The target was a pentatricopeptide repeat-containing protein from Rotaria, possibly a single domain of it. Its binding site was a mostly helical surface of hydrophobic side chains bordered by polar and charged ones.

Target sequence: MSNDCRNNNIVLNSAIDMLMKFRDVESAECIFDSIKKKNIISYGALMSGYNINSKPWKCFKILEEMKQQGVVLNEHVWNILIGTCSKIDMIRQCQYIIDQIPLHIQNLKQIQISLIHMWVSIDC

Starting design, a 67-residue helical minibinder: STPEQTERMKEEMKQILKEVTKEFLNLGTPKLFNKRFQILALIREFFESGDRGAGEYLEQIKATLNQ

Structure prediction before any mutation:
């Protein structure tokens, strides 16, 4: 019985990811809005989907929602946001976001690699 | 398959995904749609293949719906 609620979120999060790969952003957003208790995977699927669909600025709105809901960002979501910053010409906003990365996340090897790629991308 | 045939088959896959997901959301009873994980896995495999073999994947997706 309790596993049915978890299976619902897994199916719905997978559908968001797949609809974004089909480039159907509106349907992915509709599914996301229908999830009663969103988790870190739900937010990551939506944000990753926005980056894939050339709408990286929408990731900032989702970040604000995560903060209001008290959702703690993990390495995966920080990595998605670094990718957002590589795709968007909003240097001040990107610097504010990067400055918020907790030290223990910033020290991770994958995060360091992503930050280097981002700064090379922006410096051009 | 031509790029045009592939895009038509992708559109059909997308509509199947939307119907399966919509039914899931509207009915609220995951037990009725155990095959959804199979359909999601097939669609994921299609994208991981680089959109190759759309006809074969669509056929398998339709067969799963008819189980």
């Amino acid at each position: 019985m309790s596993n049915d609620c978890r299976n619902n979120n897994i199916v719905l999060n997978s559908a968001i990811d797949m609809l974004m790969k089909f480039r159907d952003v509106e349907s992915a957003e509709c599914i996301f809005d229908s999830i009663k208790k969103k988790n870190i995977i739900s937010y990551g699927a939506l944000m990753s989907g926005y980056n894939i669909n050339s709408k990286p600025w929408k990731c900032f709105k989702i970040l604000e929602e995560m903060k209001q809901q008290g959702v703690v960002l993990n390495e995966h979501v920080w990595n998605i946001l670094i990718g957002t910053c590589s795709k968007i010409d909003m240097i001040r906003q990107c610097q504010y976001i990067i400055d918020q990365i907790p030290l223990h996340i910033q020290n991770l090897k994958q995060i360091q690699i992503s930050l280097i790629h981002m700064w090379v991308s922006i410096d051009c | 398959s031509t790029p045009e045939q592939t895009e038509r088959m992708k559109e059909e896959m997308k509509q199947i995904l939307k119907e399966v997901t919509k039914e899931f959301l509207n009915l609220g009873t995951p037990k009725l749609f155990n095959k959804r994980f199979q359909i999601l896995a097939l669609i994921r495999e299609f994208f991981e293949s680089g959109d190759r073999g759309a006809g074969e994947y669509l056929e398998q997706i339709k067969a799963t719906l008819n189980q």

All structures and binding outcomes here were predicted from computer models of the interface, and none was measured. Each step made one substitution in the binder and was compared with the reference, the best design up to that point. A substitution was carried forward only if it ranked higher.

Step 1, F47->Y in helix 2, left predicted binding about the same. Phenylalanine had rested against target M18, K21 and F22, and tyrosine kept M18 and K21. Among other small shifts, binder K14 lost its salt bridge to target D24. The position appeared to accept either aromatic ring.

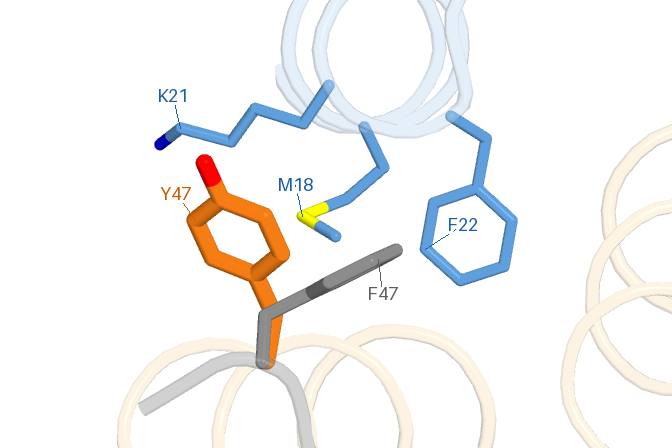
F47->Y beside target M18, K21 and F22, with the old side chain in gray, the new one in orange and target residues in blue. Each close-up shows one of several predicted models, with close polar atoms joined by dashes; the description keeps to bonds found in a majority of the models.

Step 2, R44->L in helix 2, was predicted to bind more weakly. Arginine had lain against target M18, and the variant could not be placed reliably on the target. With target S14 and D17 also nearby, a long side chain with a charged tip may have fitted better than a purely hydrophobic one.

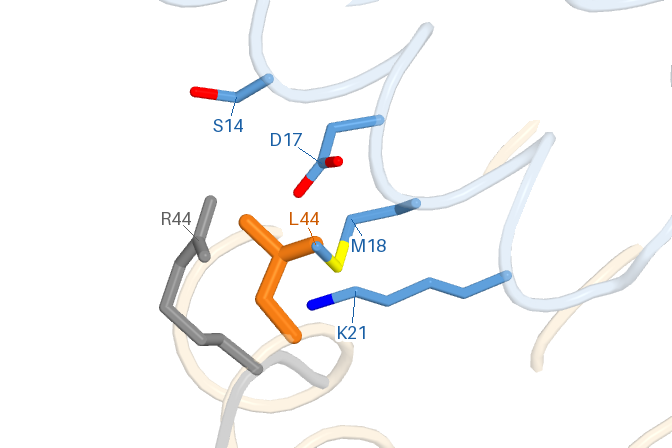
R44->L laid onto the reference pose, with target S14, D17, M18 and K21.

In step 3, P30->E in helix 2 ranked level with the reference. Proline had only grazed target N8, and glutamate made no lasting contact. Binder F33 took over from F37 against target V11, with no evident net effect.

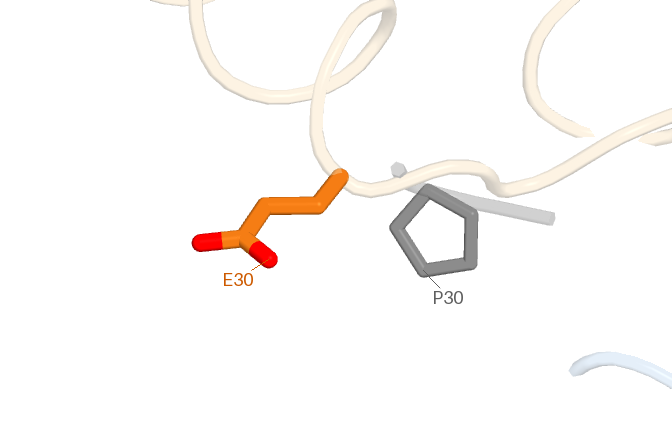
P30->E, with the earlier binder laid onto the new pose.

Step 4, K14->I in helix 1, gave a predicted loss. Lysine had touched target F22 and formed a salt bridge with D24, whereas the variant had no dependable docked position. Isoleucine probably lacked the reach, as well as the charge, for this border between nonpolar and acidic surface.

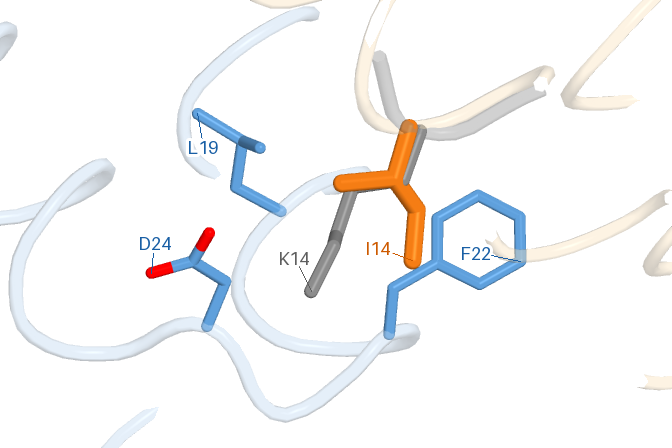
K14->I with target L19, F22 and D24.

With K10->I in helix 1, step 5 left the modelled interaction essentially unchanged. Isoleucine settled against target F22, which lysine had merely brushed, and binder L40 reached target M18, while binder F37 lost target N7. Added hydrophobic contact was not enough to lift the ranking.

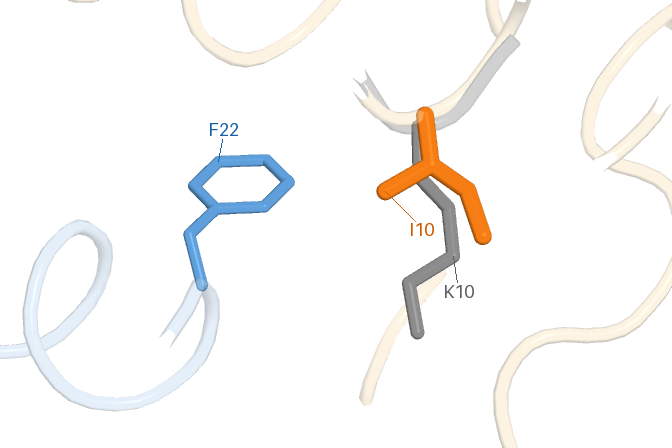
K10->I with target F22.

Step 6, L17->T in helix 1, ranked lower. Leucine had sat among target M18, L19 and F22, and the model found no convincing arrangement for the variant. Smaller and partly polar, threonine was presumably a poor match for this hydrophobic patch.

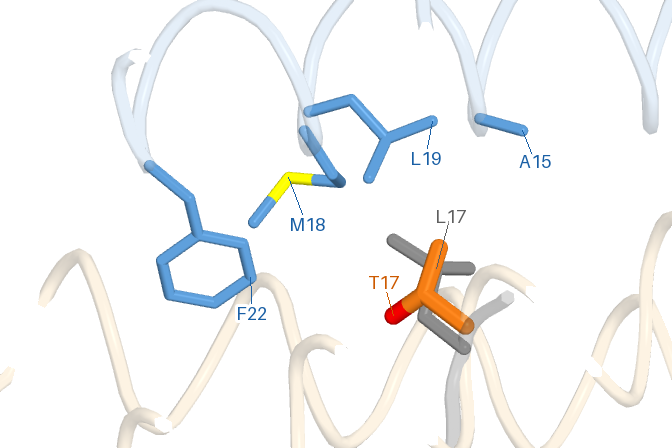
L17->T with target A15, M18, L19 and F22.

Step 7, K31->L in helix 2, made no appreciable difference to predicted binding. Neither side chain held a steady contact with the target, which probably explained why swapping a charge for a hydrocarbon mattered so little.

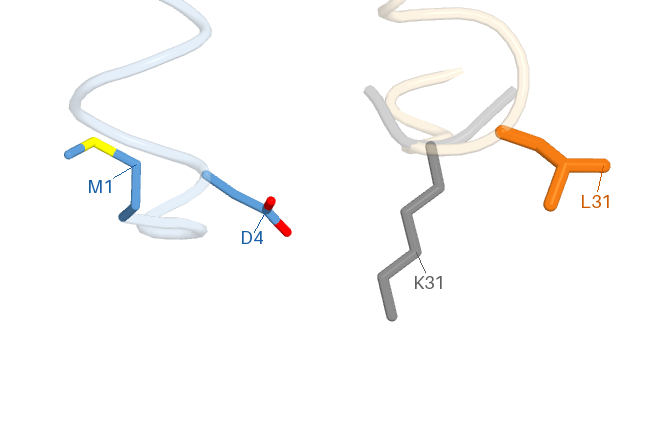
K31->L with target M1 and D4.

In step 8, T21->H in helix 1 made the design less likely to bind, by the model. Threonine had fitted against target A15 and I31, and with histidine the binder's placement became uncertain. The ring may have been too bulky for the space between the helices.

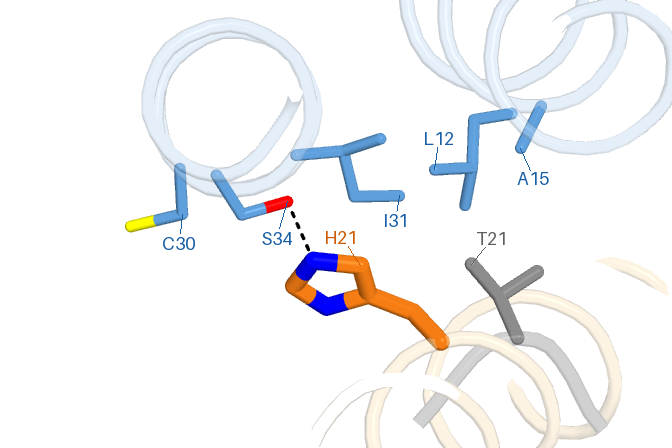
T21->H with target L12, A15, C30, I31 and S34.

Step 9, L17->I in helix 1, weakened the modelled interaction. No reliable complex emerged to replace leucine's contacts with target M18, L19 and F22. Isoleucine matches leucine in size and hydrophobicity, so shape was the likely issue: like threonine, it branches next to the backbone, which alters packing and suits a helix less well.

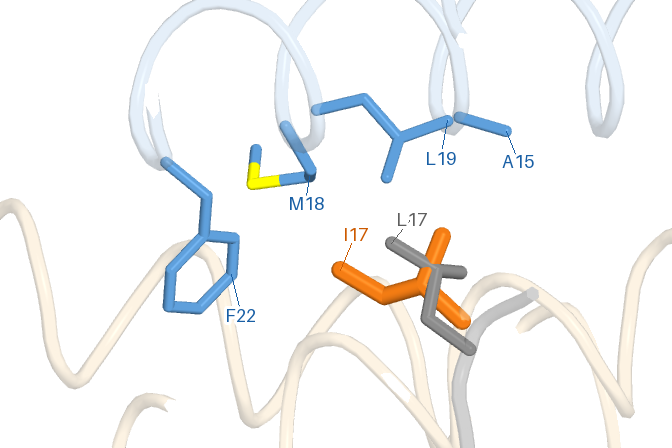
L17->I with target A15, M18, L19 and F22.

Step 10, L17->M in helix 1, was predicted to bind more weakly. This variant also lacked a well-defined position on the target. Methionine is unbranched, so branching could not be the whole explanation, and the patch at target M18, L19 and F22 seemed to prefer leucine's particular shape.

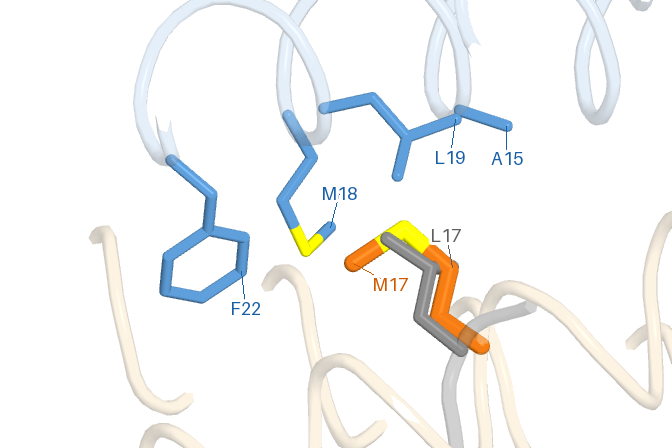
L17->M with target A15, M18, L19 and F22.

In step 11, K18->E in helix 1 brought a predicted loss. Lysine had lain along target L19, paired with D24 and donated a hydrogen bond to S27. The variant could not be docked with confidence, plausibly because reversing the charge turned attraction to D24 into repulsion.

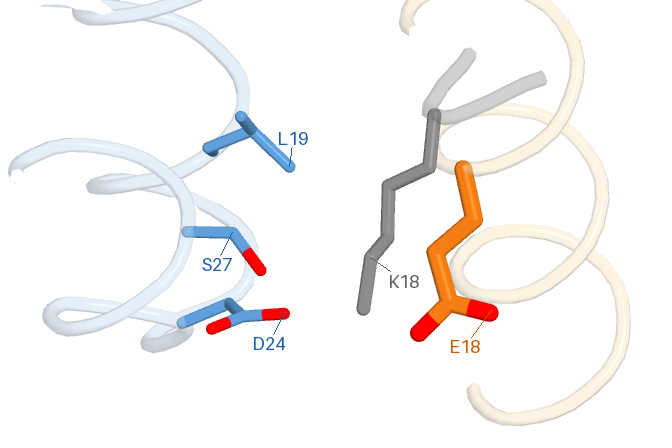
K18->E laid onto the reference pose, with target L19, D24 and S27.

Step 12, R44->I in helix 2, ranked lower. Arginine's contact with target M18 gave way to an unresolved binding mode, as it had with leucine. Both results suggested that a shorter, uncharged side chain was ill suited to this partly polar edge.

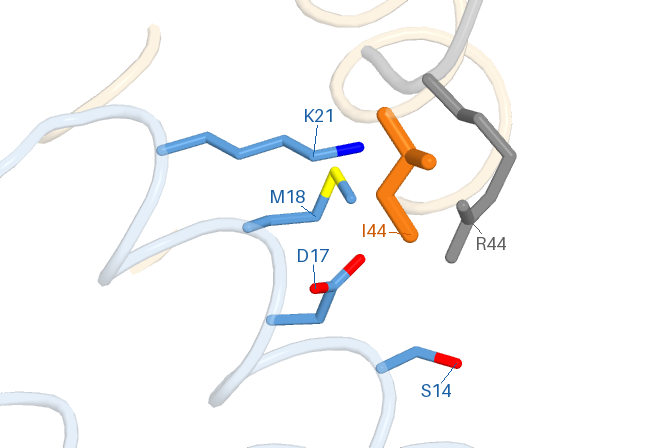
R44->I laid onto the reference pose, with target S14, D17, M18 and K21.

Step 13, N26->E in helix 1, was predicted to bind more tightly and became the reference. Neither residue made steady contact with the target. Binder F33 gained target V11 while binder F37 left N7 and V11, but the same rearrangement had brought no benefit in step 3, so the contacts did not explain the gain.

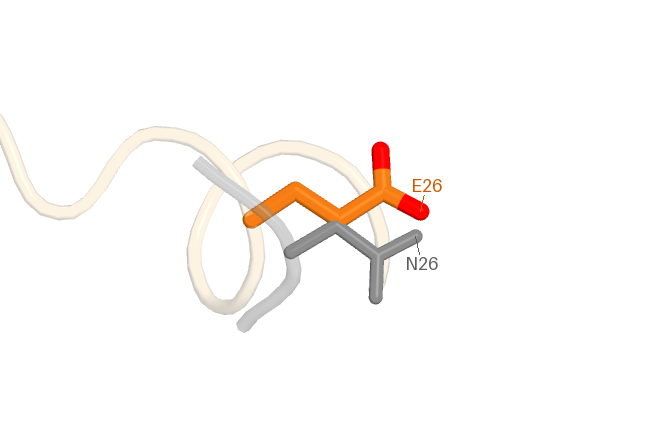
Close-up of N26->E on the binder.

Step 14, L65->R in helix 3, gave a large predicted gain and was carried forward alongside E26. Position 65 had no stable target contact before or after, yet the binder shifted. Binder R36 came against target V11 and hydrogen-bonded to its backbone, and binder K14 reached target L19. Meanwhile binder L17 lost target L19 and F22, and binder T21 lost I31. The effect was presumably indirect, perhaps through how helix 3 sat against the rest of the binder.

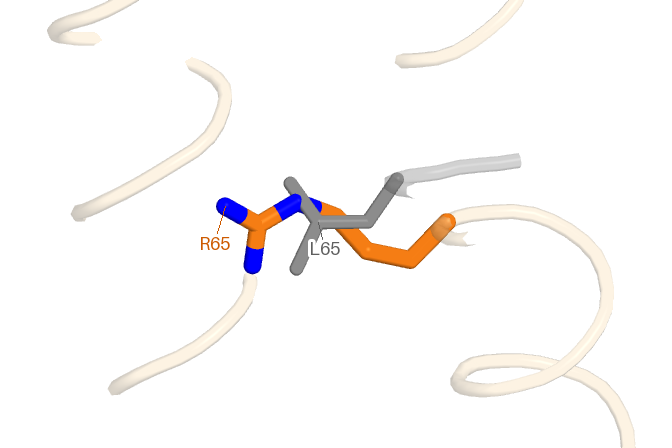
Close-up of L65->R on the binder.

In step 15, L17->V in helix 1 ranked far lower than the new reference. Leucine had been touching target M18, whereas valine touched L19 and the binder moved. New contacts formed elsewhere, but binder K14 lost its salt bridge to target D24 and binder R36 its hydrogen bond to target V11. The shorter side chain probably could not support the same seating, in keeping with a preference for leucine's shape.

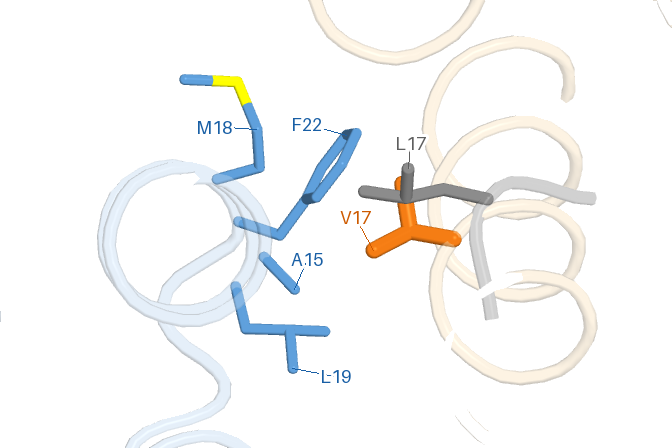
L17->V with target A15, M18, L19 and F22.

Step 16, K14->M in helix 1, made the modelled interaction much weaker. Lysine had spanned target L19, F22 and D24, and the variant had no trustworthy placement. Methionine retains much of lysine's length, so this result and K14->I together pointed to the positive charge. The salt bridge itself may not have been the whole reason, since step 1 had lost it without penalty.

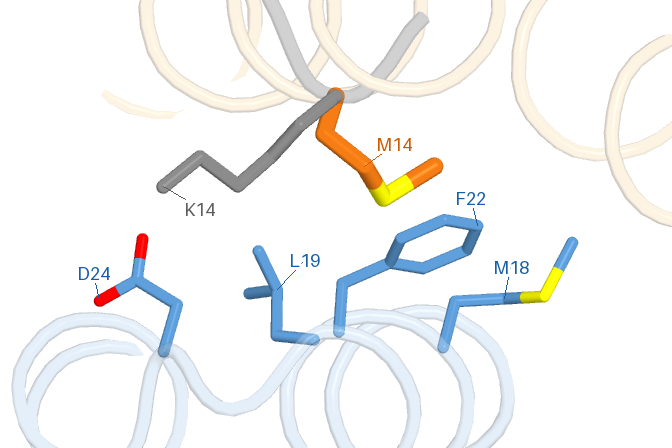
K14->M with target M18, L19, F22 and D24.

Step 17, T6->I in helix 1, produced a predicted loss. Neither residue engaged the target consistently, and no contacts changed elsewhere, so the interface offered no explanation.

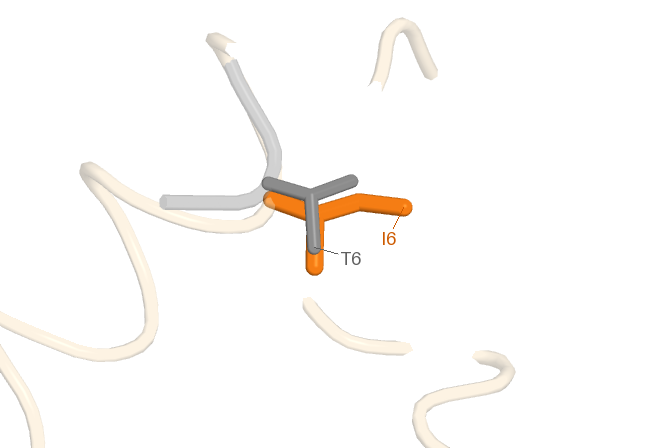
Close-up of T6->I on the binder.

In step 18, F47->M in helix 2 was predicted to bind far more weakly. Methionine still reached target M18, K21 and F22, but the binder shifted. Although binder L17 gained contacts, binder M13 lost target F22, K14 lost target L19 and R36 lost its hydrogen bond to target V11. Since tyrosine had been tolerated, a rigid aromatic ring seemed to help hold the binder in place.

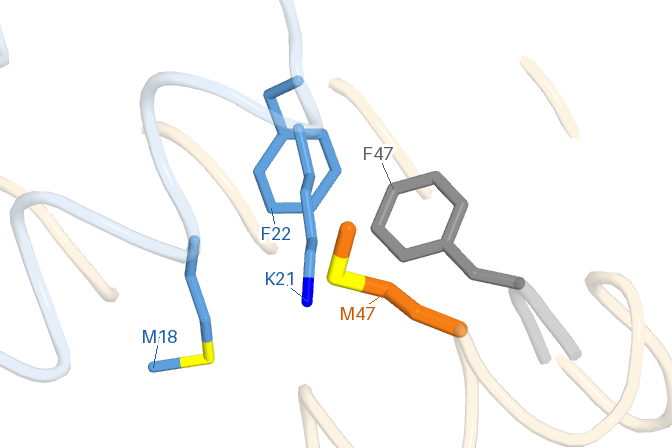
F47->M with target M18, K21 and F22.

Step 19, R36->L in helix 2, strengthened the modelled interaction and was kept. Arginine had touched target V11 and hydrogen-bonded to its backbone and to S14, while leucine retained only the nonpolar contact with V11. Binder L17 traded target M18 for L19 and F22, binder T21 regained I31, and binder K14 left L19. A compact hydrophobic side chain may have suited V11 better, because hydrogen bonds do not always repay the cost of removing a charged group from water.

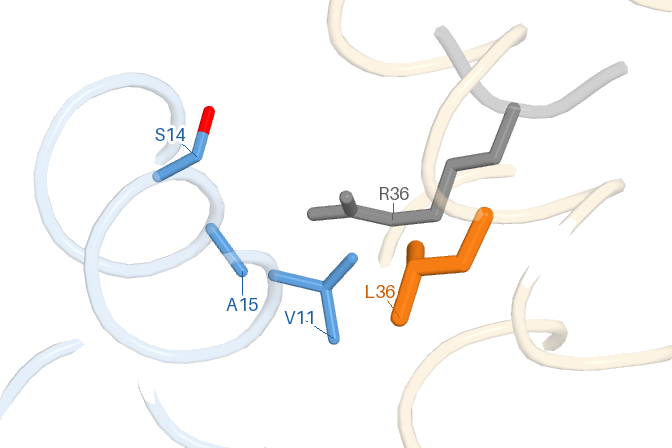
R36->L with target V11, S14 and A15.

The best design overall combined N26->E, R36->L and L65->R. It ranked far higher than the start, and its interface was predicted with confidence.

Final sequence: STPEQTERMKEEMKQILKEVTKEFLELGTPKLFNKLFQILALIREFFESGDRGAGEYLEQIKATRNQ

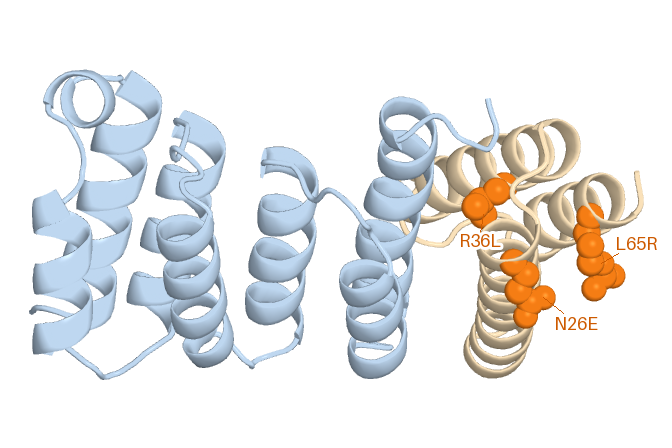
The whole final complex, with the target in pale blue, the binder in pale orange and the substituted side chains E26, L36 and R65 as orange spheres.

Overall, the predictions favored a binder that laid helices 1 and 2 across the target's hydrophobic surface. Around target M18, L19 and F22, they preferred leucine at binder position 17 and an aromatic ring at 47, with binder M13 and I43 alongside. Near target I31, the small threonine at binder position 21 did better than histidine. At target V11, leucine outranked arginine at binder position 36. Binder F24, L25, F33, F37 and L40 completed the cover around target V11 and L12, though they were never varied.

At the rim, the predictions favored long, positive side chains: binder K14 and K18 facing target D24, and binder R44, which in the final model formed a salt bridge with target D17 and a hydrogen bond with S14 despite the nearby like charge of K21. Away from the interface they preferred binder E26, R65 and T6, for reasons the contacts left open. The changes to avoid, by the model, were removing or reversing the rim charges, adding bulk at position 21, giving up the ring at 47, and replacing L17, even with a similar hydrophobic residue.